Client: How does a binder hold on to a helix crowded with acidic side chains, which are costly to pull out of water, when a tryptophan and other greasy groups sit right beside them? That is the problem at this site on a Pseudomonas YafO family toxin, from a type II toxin-antitoxin system.

The target sequence is: MTKPSIDRSPVFDAAWTRSDQRLRSFLDSLVDAFATYVQQGDHDHFGRDEPLEWPSSARAAALKHIHIIPVDPDLNPRFFKSWKLKQPFRRTSDRMLIYVKDDRGNYCLLAYLHDDAHTLLNKASLVGQLADLAEEWFWQNESFPMS

The starting nanobody is: QVQLQESGGGLVAAGGSLRLSCAASGNTFNINVMGWYRQAPGKERELVASIPSSGFTNYADSVKGRFTISRDNAKNTVYLAMASLKPEDTAVYYCAARPRITEDTRRRGRPPGEYWGQGTQVTVSS

Consultant: In general, buried acids need polar partners and aromatic rings need close packing. All structures and binding outcomes here are computational predictions, with no assay behind them. Numbering runs sequentially along each chain, without an antibody scheme.

The target's helix presents D132, E135, E136 and W139, followed by a tail containing F144 and M146, with R59 and A60 on another helix nearby. The nanobody's CDR1 and CDR2 loops meet the acidic helix, while CDR3 reaches all three regions.

Client: What happens with N to L at position 32, in CDR1?

Consultant: That variant is expected to be a weaker binder, so the parent sequence stays. The binder's N32 hydrogen bonds to the target's D132 and E135. Leucine rests against the same acids but has no side-chain donor, so it probably covers them without replacing the water they lose.

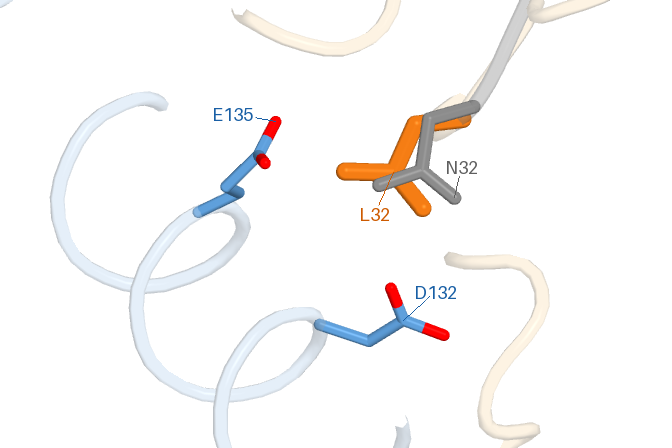
N to L at position 32, with the old side chain gray, the new one orange, and target residues D132 and E135 blue. Here and below, any dashes link polar atoms that lie close in one sampled model; the text counts only contacts that most of the models share.

Client: And N to T at position 58, in CDR2?

Consultant: Predicted binding is essentially unchanged, and the swap is not kept. Asparagine only grazes the target's E136 and Q140, whereas threonine hydrogen bonds to E136. Meanwhile the binder's R106 loses its packing against the target's F144 and S147, which may cancel the gain.

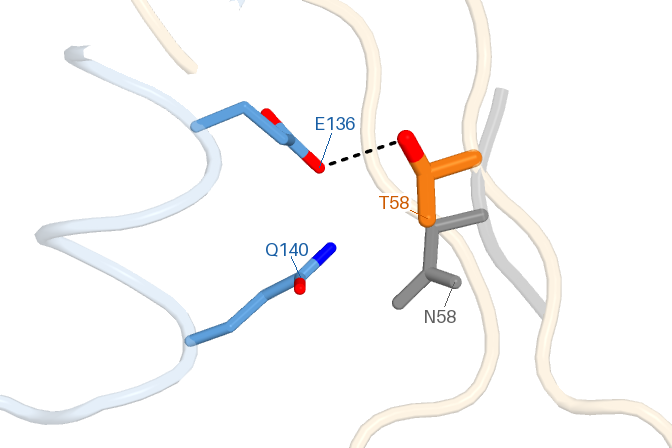
N to T at position 58, beside target residues E136 and Q140.

Client: What about T to S at position 102, in CDR3?

Consultant: A weaker binder is expected, so threonine stays. It makes only glancing contact with the target's A60, and serine cannot be placed reliably, so the contacts don't explain the loss.

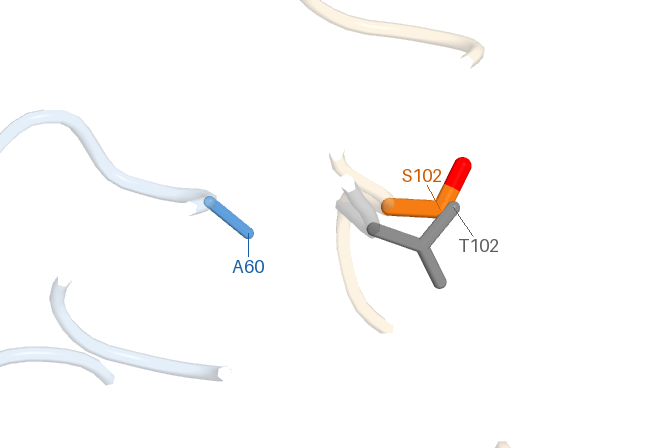
T to S at position 102, near target residue A60.

Client: How does V to I at position 33, in CDR1, fare?

Consultant: This one is expected to be a much stronger binder, and it becomes the parent sequence. Valine packs against the target's W139. Isoleucine, one carbon larger, keeps that contact and also reaches E135 and E136. It plausibly fills spare room along the helix, since even glutamates have a hydrocarbon stretch to lean on. Elsewhere, the binder's framework L47 gains contact with the target's Q140, while binder R106 loses contact with target S147.

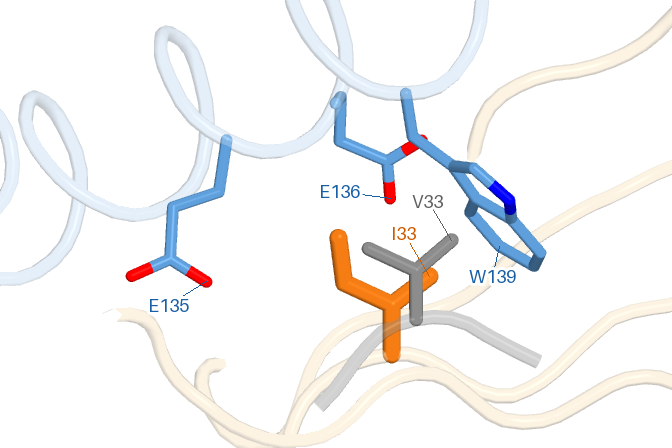
V to I at position 33, with target residues E135, E136 and W139.

Client: What does T to N at position 105, in CDR3, do?

Consultant: The variant is expected to be a stronger binder, so N105 joins I33 in the parent sequence. Both the old and new residues merely brush the target's F144, leaving the gain unexplained by contacts. Asparagine accepts backbone shapes that branched threonine resists and might suit the loop better, but that is conjecture.

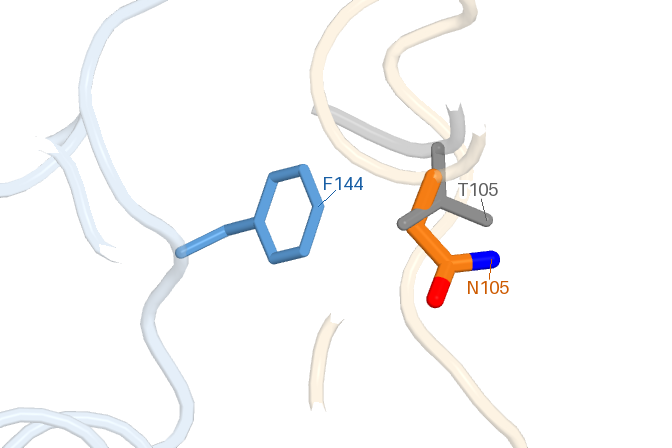
T to N at position 105, near target residue F144.

Client: And its neighbour, R to F at position 106?

Consultant: Expect a much weaker binder; the swap is dropped. In the parent sequence, R106 hydrogen bonds to the target's backbone at R59 and M146 and lies against A60, A62 and S147, bridging the neighbouring helix and the tail. Phenylalanine has no dependable modelled position. Its ring cannot donate those bonds, a likely reason for the loss.

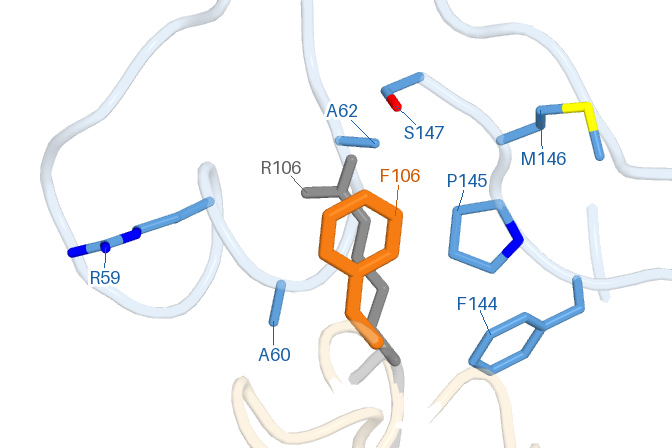
R to F at position 106, among target residues including R59, A60, M146 and S147.

Client: What comes of S to A at position 54, in CDR2?

Consultant: It is expected to be a weaker binder, and serine is retained. The binder's S54 hydrogen bonds to the target's D132 through both backbone and side chain. Alanine only skims Q129 and D132, which suggests that the hydroxyl helps hold this loop against the helix.

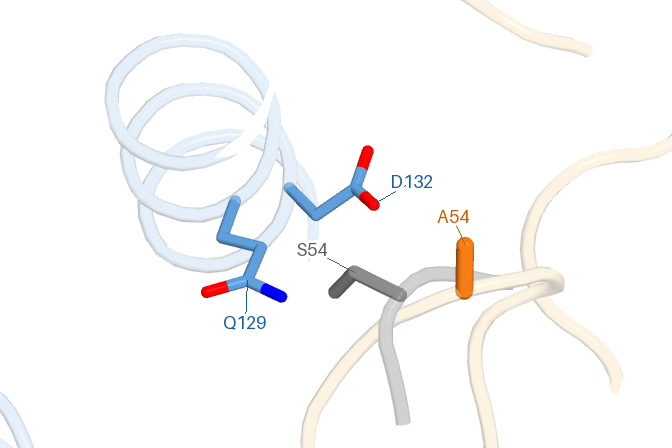
S to A at position 54, beside target residues Q129 and D132.

Client: How about E to Q at position 114, late in CDR3?

Consultant: The amide version is expected to be a weaker binder and is set aside. The binder's E114 hydrogen bonds to the target's W139. Glutamine also does so and adds packing, so the contacts offer no clear cause. The negative charge may matter, perhaps in balancing the arginine-rich CDR3.

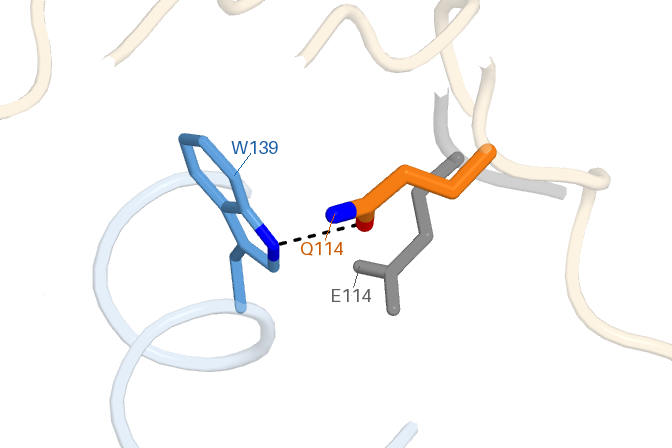
E to Q at position 114, with target residue W139.

Client: What follows from R to K at position 100, also in CDR3?

Consultant: A much weaker binder is expected, so arginine stays. Either residue forms a salt bridge with the target's D132. Elsewhere, the binder's E114 loses its hydrogen bond to the target's W139, and framework Y37 gains one. Those shifts don't readily account for so large a drop. Positive charge alone appears insufficient, and arginine's flat, broad tip may fit the acidic surface better.

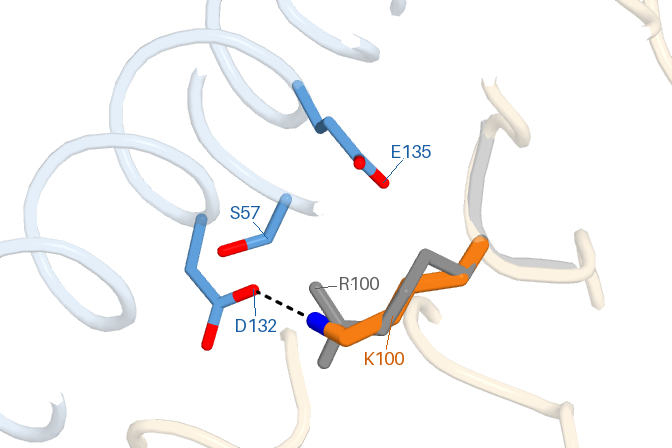
R to K at position 100, with target residues S57, D132 and E135.

Client: And E to R at position 114?

Consultant: That variant is expected to be a much weaker binder, and the parent sequence stands. Arginine packs against the target's W139 and bonds to its backbone, replacing glutamate's hydrogen bond. The binder's I33 and L47 also lose contact with the target's E136 and Q140, respectively. Removing the negative charge hurts and reversing it hurts more, which fits a preference for an acid here.

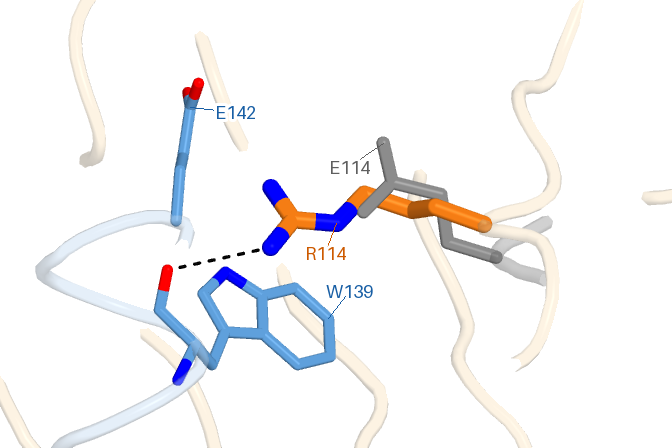
E to R at position 114, near target residues W139 and E142.

Client: What about R to Y at position 100?

Consultant: With tyrosine, the nanobody is expected to be a much weaker binder, so the swap is discarded. A neutral ring cannot reproduce arginine's salt bridge to the target's D132, and its placement is uncertain. Taken with lysine, this suggests that the position needs both arginine's charge and its shape.

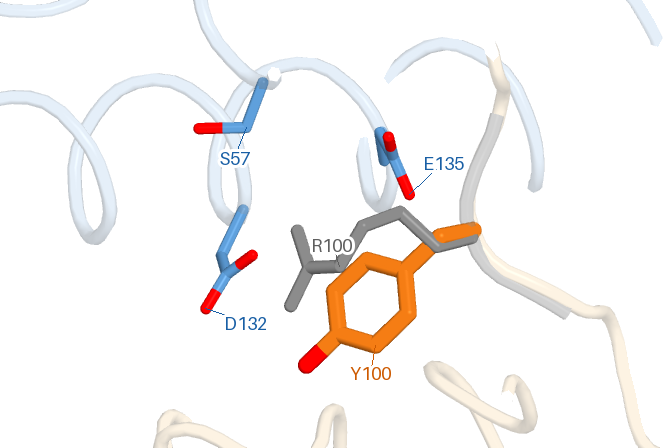
R to Y at position 100, with target residues S57, D132 and E135.

Client: How does S to L at position 54 turn out?

Consultant: It is expected to be a weaker binder and is not carried forward. Leucine keeps the backbone hydrogen bond to the target's D132 and packs along G128, Q129 and D132. However, serine's side-chain bond is gone, and the binder's F56 loses contact with the target's L133. Alanine and leucine both lack the hydroxyl, the simplest explanation for their shared result.

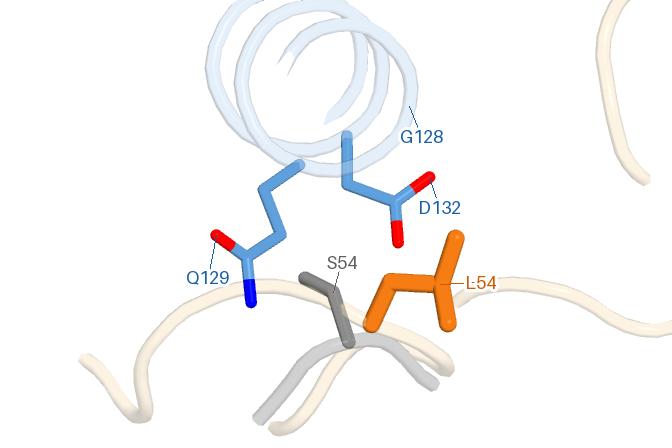
S to L at position 54, beside target residues G128, Q129 and D132.

Client: And R to D at position 106?

Consultant: The expectation is a much weaker binder, so R106 remains. Aspartate's position is unresolved, but it is short and cannot donate arginine's hydrogen bonds to the target's backbone at R59 and M146. Since an aromatic ring fares badly too, reach and donor groups probably both matter.

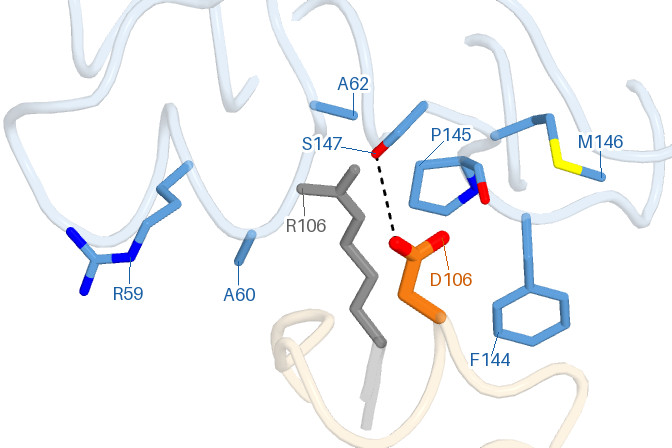
R to D at position 106, among target residues including R59, A60, M146 and S147.

Client: What does T to L at position 102 give?

Consultant: This variant is expected to be a weaker binder, leaving the parent sequence as it is. Leucine, like threonine, hardly meets the target's A60, so the contacts give no reason. Serine and leucine both lack threonine's branch next to the backbone, which may help shape the loop.

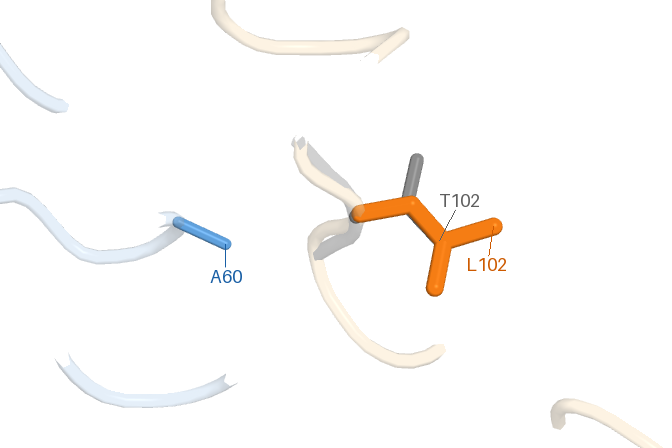
T to L at position 102, near target residue A60.

Client: And R to Y at position 98, at the base of CDR3?

Consultant: Tyrosine is expected to make a weaker binder and is not adopted. It lies against the target's W139, as arginine does, but the binder's A96 loses its packing on that tryptophan and E114 loses its hydrogen bond to it. Binder L47 also parts from target Q140. The rigid ring may unsettle the residues gathered around W139.

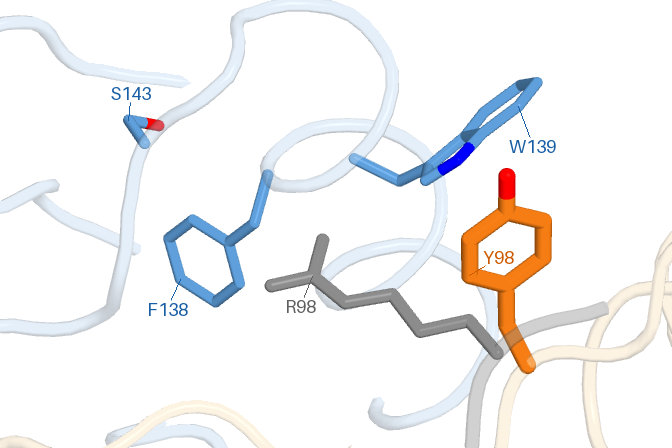
R to Y at position 98, with target residues F138, W139 and S143.

Client: Which design comes out best overall?

Consultant: The one carrying V to I at position 33 and T to N at position 105. It is expected to be a much stronger binder than the starting nanobody, although confidence in its modelled interface is moderate.

Its sequence is: QVQLQESGGGLVAAGGSLRLSCAASGNTFNINIMGWYRQAPGKERELVASIPSSGFTNYADSVKGRFTISRDNAKNTVYLAMASLKPEDTAVYYCAARPRITEDNRRRGRPPGEYWGQGTQVTVSS

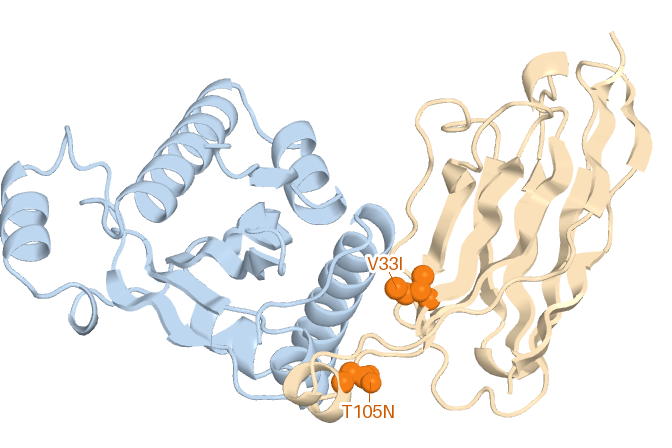
The whole final complex, with the target pale blue, the binder pale orange, and the changed binder side chains I33 and N105 as orange spheres.

Client: So what does this target want from a binder?

Consultant: The predictions favor polar partners for the target's acids: the binder's N32 for D132 and E135, and its S54 hydroxyl and R100 guanidinium for D132. They favor isoleucine at binder position 33, spanning the target's E135, E136 and W139, with the binder's R98 and acidic E114 also meeting that tryptophan. Further along the site, they favor arginine at binder position 106 for bonding to the target's backbone. In the same loop, T102 and N105 are preferred despite scant contact. The binder's S50, F56, I101 and E103 also line the modelled interface, though no variant tests them.

The predictions argue against trading hydrogen bonds for greasy contact at positions 32 and 54, putting aromatic rings in place of the interface arginines, or removing the negative charge at 114. Even lysine at 100, which keeps the salt bridge, is predicted to be a poor substitute for arginine.